Target, the DUF3291 domain-containing protein of Skeletonema marinoi: MTTDMNLVSITGFVTKDLLSTIKFLYYTSRAFKSAQIAEGNISSTTFKDADIFMTLTVWEDKESMRKFYLGGEHREAMRQTKPLGLYAKVHSYLTDEVPTTEEAIKIWRNDGRIVHGEPDPKYGDEIVSDEDVSTECIGV

Starting nanobody, numbered sequentially along its chain: QVQLQESGGGLVQPGGSLRLSCAASGDINKFFMNGWYRQSPGKQRELVATIVLGRFTAHVYSVKGRFTISRENAKNAWYLQMNSLKPEDTGVYYCHAMTYDLEESWGQGTQVTVSS

Computed backbone of the complex, before any changes:
Amino acid sequence: MTTDMNLVSITGFVTKDLLSTIKFLYYTSRAFKSAQIAEGNISSTTFKDADIFMTLTVWEDKESMRKFYLGGEHREAMRQTKPLGLYAKVHSYLTDEVPTTEEAIKIWRNDGRIVHGEPDPKYGDEIVSDEDVSTECIGV
Amino acid sequence: QVQLQESGGGLVQPGGSLRLSCAASGDINKFFMNGWYRQSPGKQRELVATIVLGRFTAHVYSVKGRFTISRENAKNAWYLQMNSLKPEDTGVYYCHAMTYDLEESWGQGTQVTVSS
């Protein structure tokens, strides 16, 4: 097998406080161990950028990642951790070259989709102004 | 059942330093969380610093920049380096560990006294 595309998933999560951080790490560590042994997982890495808890996972294909994502352990971890967070952003894409953690941070900042919390320039998001939004209902 | 043994407490003047050590029986890799708590006179026991998953450290705001938690897997031990000590740091310091099965263990406590 020569060069094939792999699915890369980059997640970043910001917790509310120390207790939330401890709970977040507890639930996600159990799901993360399951990712490491999941069919089609090529690699799984956790790291931190400032206050952001990040993961970088690499999968043989999108279906392998979806099977894990929809699995009970991952789903339970998401349910338990969502209320612990201030902000979360995710990004997945196909590539033939796995990013370094430094590259993954930049990709996550630029291309990530917010799944929890509000846009914040601290995490690379652009703030949409009122002038950029259709306002047919305003004011009159 | 894990046993924890603290050492390194004592009397020190303000601005001084101490290093607390906690030795654990058994394999340190079974711990989800390793930490240090303290109890000041008349107060509840409070978290001071923790290492989660052997990698992610956190310190309460009042000790950030002055205290550093670390873990040494080869020795089944973790440490609290306490610098720039203040009188308000006085108290009994307890090492703490929690397994992935949520079983907690505590040390007996070691007295730290910061007195001018």

The target site combines helical residues (L18, T21, I22, L25, Y26, S29, K33) with strand residues (T46, F47, K48, F53). All structures and binding effects described here come from computation rather than experiment.

Initially, the binder's CDR1 residues F32 and M33 meet the helical surface. In CDR2, V52 and L53 rest on target L25, while R55 and F56 reach the strands. CDR3 residues Y100 and L102 engage target Y26. Replacements always refer to the binder, and the parent sequence is the best design at that point.

Applied to the starting sequence, F56L is predicted to disfavor binding strongly. F56 bridges helix and strand by contacting target L25, K48 and F53, whereas the mutant has no reliable pose. Leucine is still hydrophobic, so the ring's size and flat shape probably matter.

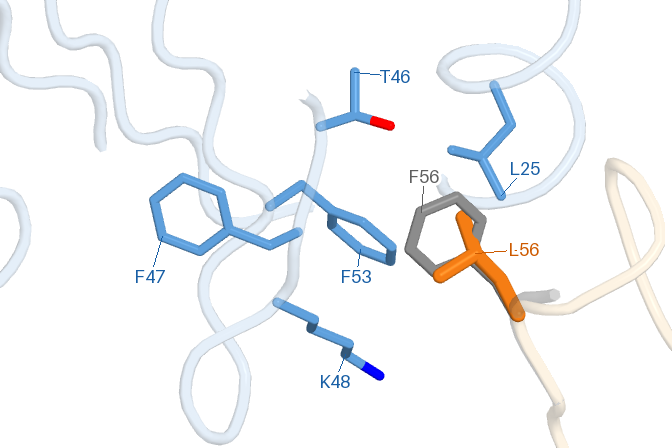
F56L beside target L25, K48 and F53, with old side chains gray, new ones orange and target residues blue, as in every close-up. In every panel, a dashed line is a polar contact in that particular model; the text goes by what most predictions agree on, which may be fewer bonds.

With V52I and A58L, predicted binding improves over the parent sequence. In CDR2, I52 keeps valine's contact with target L25 and adds I22. A58 only grazes target L18, while L58 lies against both L18 and T21. The larger aliphatic groups plausibly bury more of this nonpolar surface, although their contributions are not separated. Both replacements are retained.

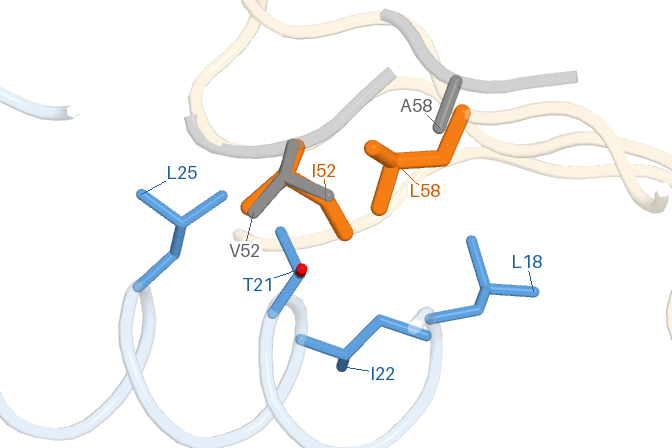
V52I and A58L with target L18, T21, I22 and L25.

For the R55W/L102I mutant, predicted binding is greatly weakened relative to the parent sequence. R55 hydrogen-bonds to target T46, including its backbone, but tryptophan finds no stable contact. I102 still meets target Y26. Binder F56 picks up target T21 as L58 loses it. The missing hydrogen bonds are the likeliest cause.

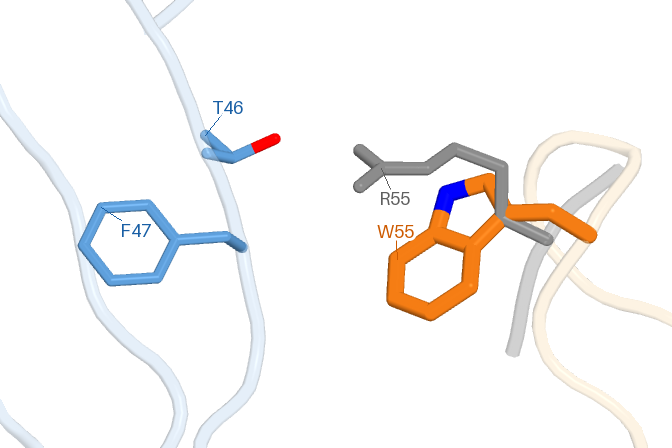
R55W near target T46 and F47.

If K30S and L53I are introduced, the prediction is essentially no change. Neither residue at CDR1 position 30 touches the target consistently. The β-branched I53 only brushes target S29, on which leucine rests, while binder F32 gains target I22. These small shifts may cancel, and the parent sequence stands.

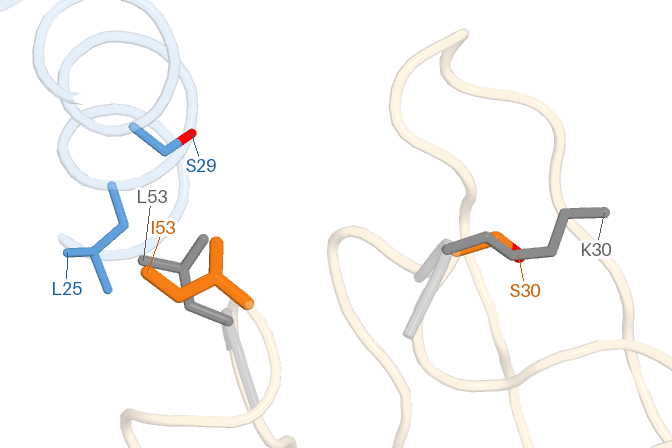
K30S and L53I with target L25 and S29.

Applied to the parent sequence, R55K and L58R are expected to disfavor binding markedly. K55 preserves the hydrogen bonds to target T46. R58 still contacts target L18 and trades packing on T21 for a hydrogen bond. With so little lost, the cost may lie in placing a charge against a nonpolar patch, though lysine could also contribute.

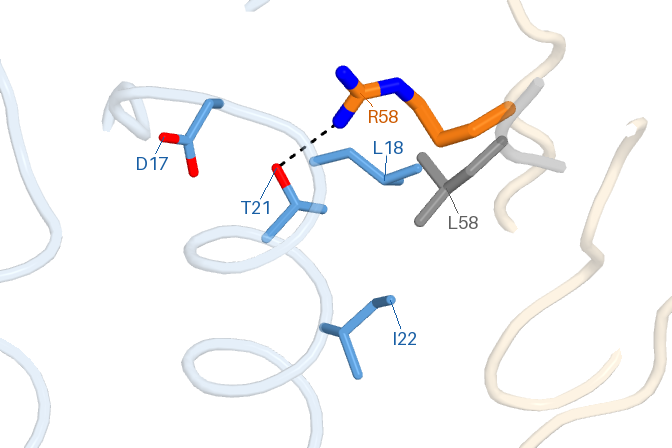
L58R among target D17, L18, T21 and I22.

With F32M, I52A and F56Q, modelled binding deteriorates sharply, and no dependable pose remains. All three original side chains contact target L25, with F32 also covering Y26 and I52 covering I22. Removing two rings and truncating the isoleucine probably strips away too much hydrophobic surface.

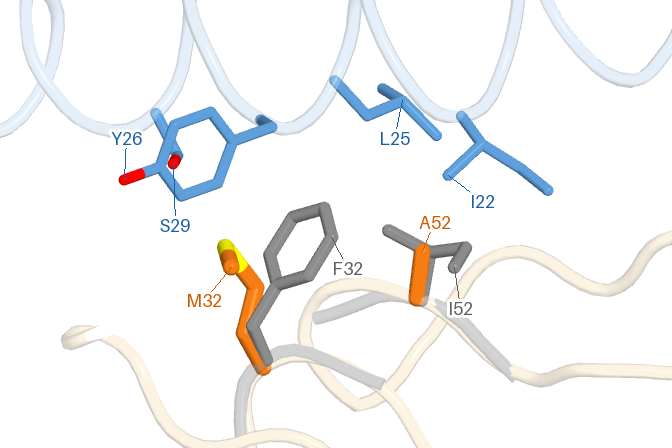
F32M and I52A with target I22, L25, Y26 and S29.

The F32L/I52F mutant is predicted to bind far more weakly than the parent sequence and cannot be placed with confidence. Leucine offers less surface to target L25 and Y26, while phenylalanine may crowd the space that I52 occupies beside target I22 and L25. Moving the ring between positions does not appear to compensate.

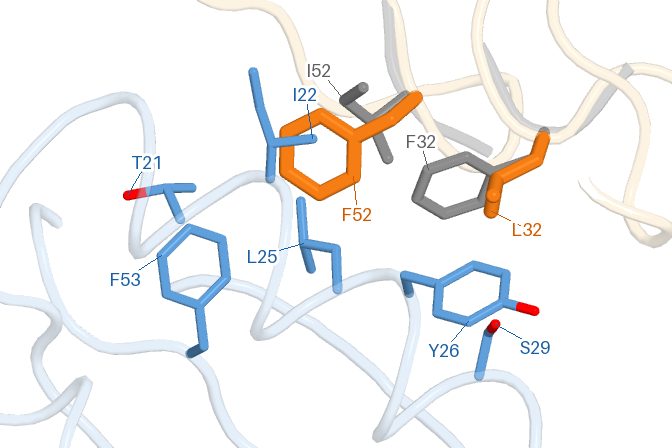
F32L and I52F near target I22, L25 and Y26.

If M33F and I52M are introduced, the computed verdict is severe impairment. M33 and I52 both contact target I22, and the mutant's pose is uncertain. A rigid ring at 33 or a flexible, unbranched chain at 52 could spoil the fit, even though both are hydrophobic.

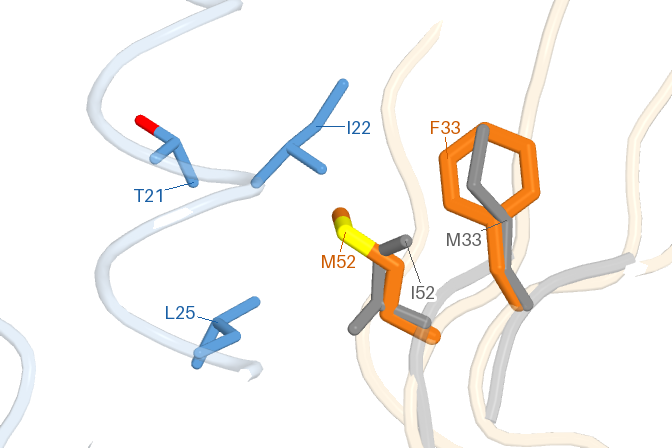
M33F and I52M near target T21, I22 and L25.

Applied together, the CDR2 replacements L53N, G54N and R55Q favor binding in the model. N53 only skims target L25 and S29, giving up leucine's packing on S29, and N54, like glycine, has no lasting contact. Q55 maintains the hydrogen bonds to target T46 without a charge, and binder F56 gains target F47. The loop may sit better against the strand, but no single replacement can be credited. All three enter the parent sequence.

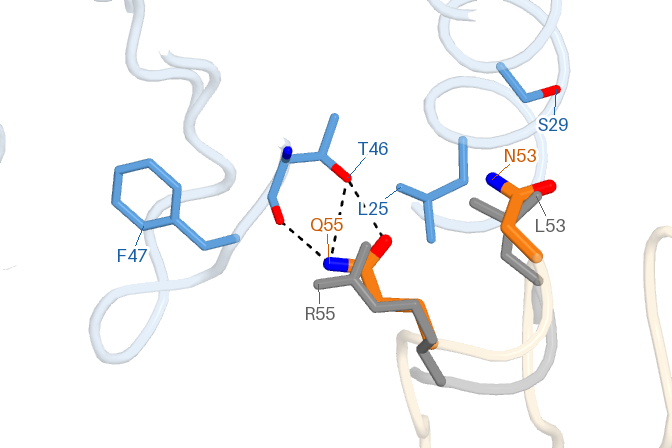
L53N and R55Q with target L25, S29, T46 and F47.

With F32L and Y100R, predicted binding falls far below that of the parent sequence, and the pose is unresolved. F32 now spans target I22, L25 and Y26, and Y100 hydrogen-bonds to Y26 through its own backbone. Arginine could in principle keep that bond, but it brings positive charge near target K33. Either this or the loss of the rings may be responsible.

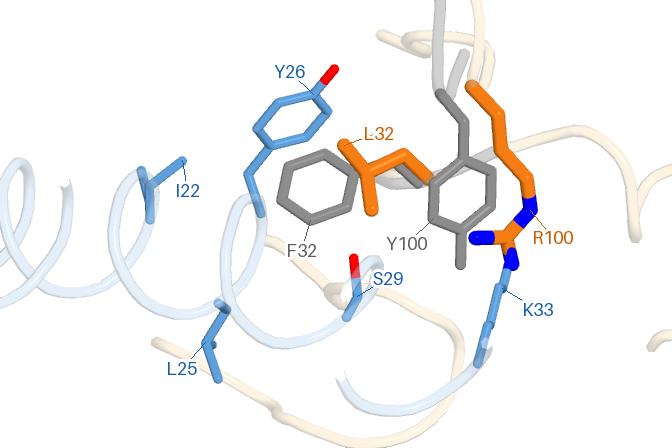
F32L and Y100R with target I22, L25, Y26 and K33.

For the N53G mutant, computed binding is much weaker than for the parent sequence. Asparagine's light contacts with target L25 and S29 disappear. That loss seems too small to explain the effect, so glycine may also loosen the loop that presents Q55 and F56.

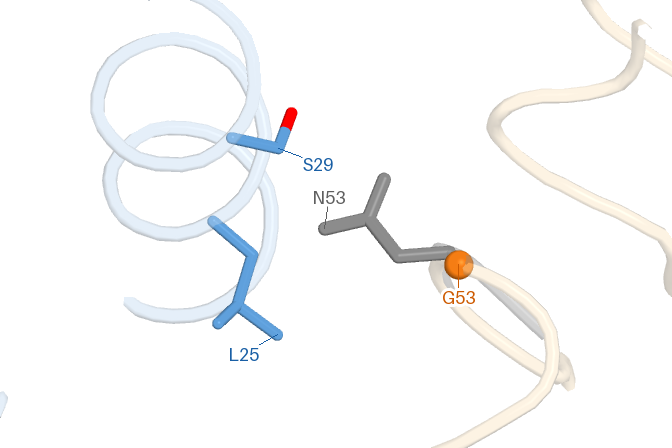
N53G beside target L25 and S29.

If K30S is introduced alone, the predicted verdict is improvement. Neither lysine nor serine makes a persistent target contact, so the contacts at this position offer no explanation. The same replacement was neutral alongside L53I in an earlier background. It is now carried forward, and in the new parent sequence binder N53 hydrogen-bonds to the backbone of target L25.

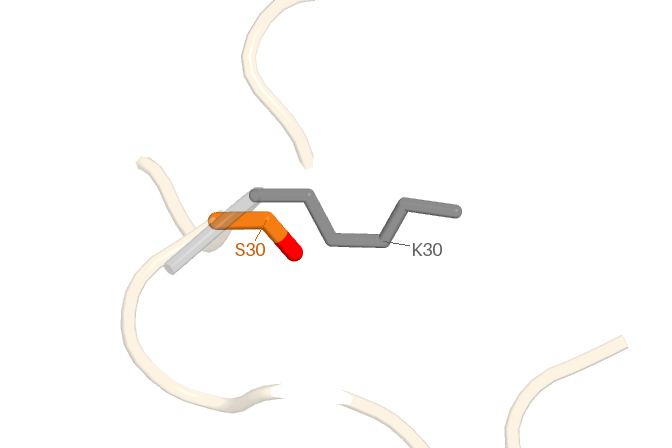
K30S, with no target residue close enough to be drawn.

Applied to this parent sequence, M33S, N53H and F56V are predicted to disfavor binding heavily, leaving no trustworthy pose. They alter the residues that supply packing on target I22, the new hydrogen bond, and a broad contact with target L25, F47, K48 and F53. Valine's small size is one likely factor, given the earlier result with leucine.

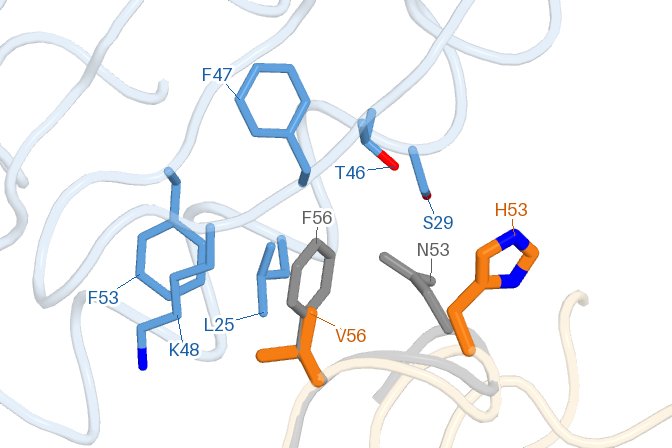
N53H and F56V with target L25, S29, F47, K48 and F53.

With I52S, F56L and Y100D, expected binding deteriorates steeply, and the complex is poorly defined. Serine cannot match isoleucine's coverage of target I22 and L25, and aspartate replaces the aromatic residue bonded to target Y26. F56L was already damaging alone, so little can be concluded about the other two.

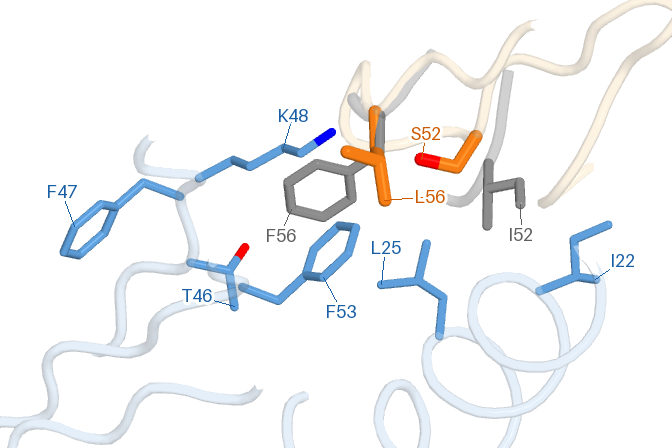
I52S and F56L near target I22, L25, K48 and F53.

The I52T/L102D mutant has greatly weakened predicted binding relative to the parent sequence. D102 keeps leucine's contact with target Y26 and adds a hydrogen bond to it and a salt bridge with target R30. However, the pose shifts, and T52 exchanges target I22 for S29. Binder F32 slides from target I22 and L25 to R30, M33 gains target L25 and Y26, and framework L47 leaves target L18. The polar gains apparently do not repay the disturbed packing.

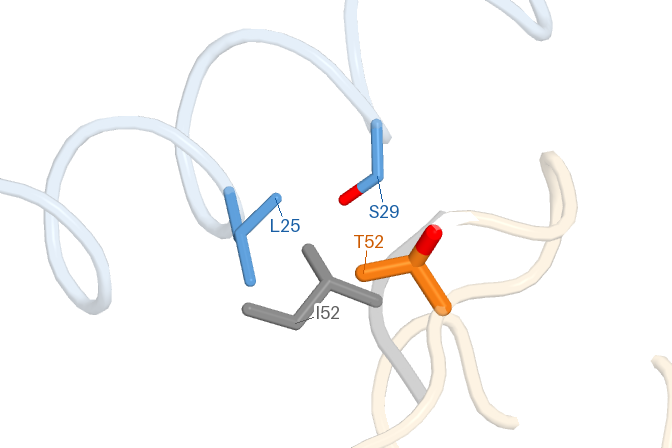
I52T with target L25 and S29, the old binder overlaid on the new pose.

If F56W is introduced, the model indicates impairment, though less than with F56L. Tryptophan keeps the contacts with target L25, F47, K48 and F53 and adds T46. An aromatic ring thus seems to preserve the arrangement, but the larger indole may fit less comfortably.

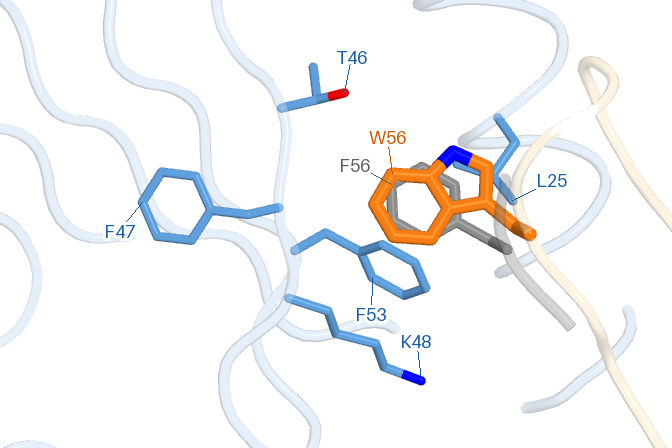
F56W among target L25, T46, F47, K48 and F53.

Applied to the parent sequence, I52L, F56V and L102P are expected to disfavor binding strongly, and no pose is well supported. Leucine changes the branching beside target I22 and L25, valine removes the bridging ring, and proline constrains CDR3 where L102 meets target Y26. Any of these could contribute.

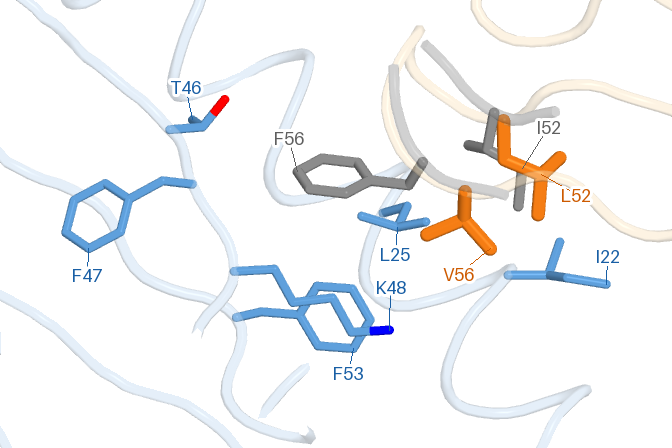
I52L and F56V near target I22, L25, K48 and F53.

With F32E and F56L, predicted binding drops far below that of the parent sequence, again without a credible pose. Both phenylalanines that contact target L25 are removed, and glutamate puts a charge against target I22, L25 and Y26, where burial is probably costly.

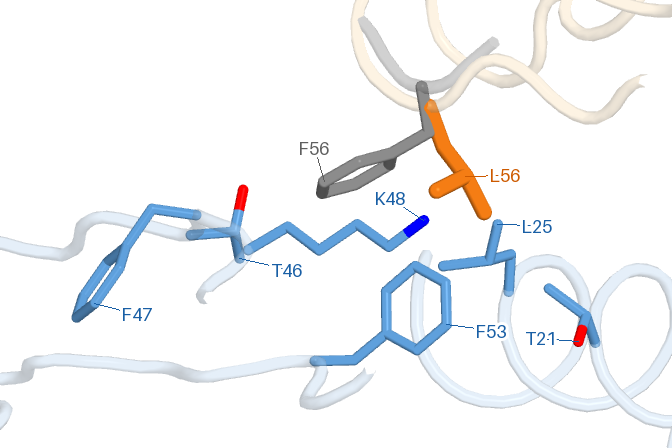
F56L near target L25, F47, K48 and F53.

The best design carries K30S, V52I, L53N, G54N, R55Q and A58L. It has a confidently modelled interface and far better predicted binding than the starting nanobody.

Final sequence: QVQLQESGGGLVQPGGSLRLSCAASGDINSFFMNGWYRQSPGKQRELVATIINNQFTLHVYSVKGRFTISRENAKNAWYLQMNSLKPEDTGVYYCHAMTYDLEESWGQGTQVTVSS

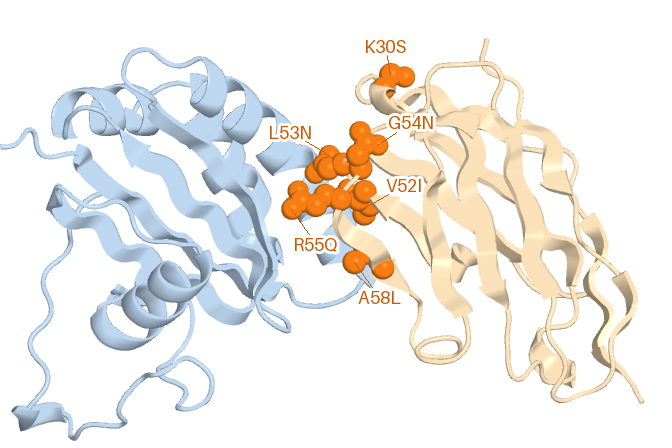
The final complex, with the target pale blue, the binder pale orange and side chains that differ from the start shown as orange spheres.

For this target, the predictions favor close hydrophobic coverage of the helix around L25. Binder F32 covers target I22, L25 and Y26, supported by M33, I52, L47 and L58 along the same face, while Y100 and L102 hold target Y26. The clearest preference is phenylalanine at binder position 56, between helix and strands, where both leucine and tryptophan score worse. Neutral amides suit binder positions 53 and 55, hydrogen-bonding to the target backbone at L25 and T46, and serine is favored at 30 for no evident reason.

The predictions argue against glycine at 53. Less certainly, because these replacements came in combination, they disfavor losing the ring at 32, exchanging isoleucine at 52, giving up the hydrogen bonds at 55, and placing charges at 32, 58, 100 or 102. Additional contacts alone do not ensure better predicted binding.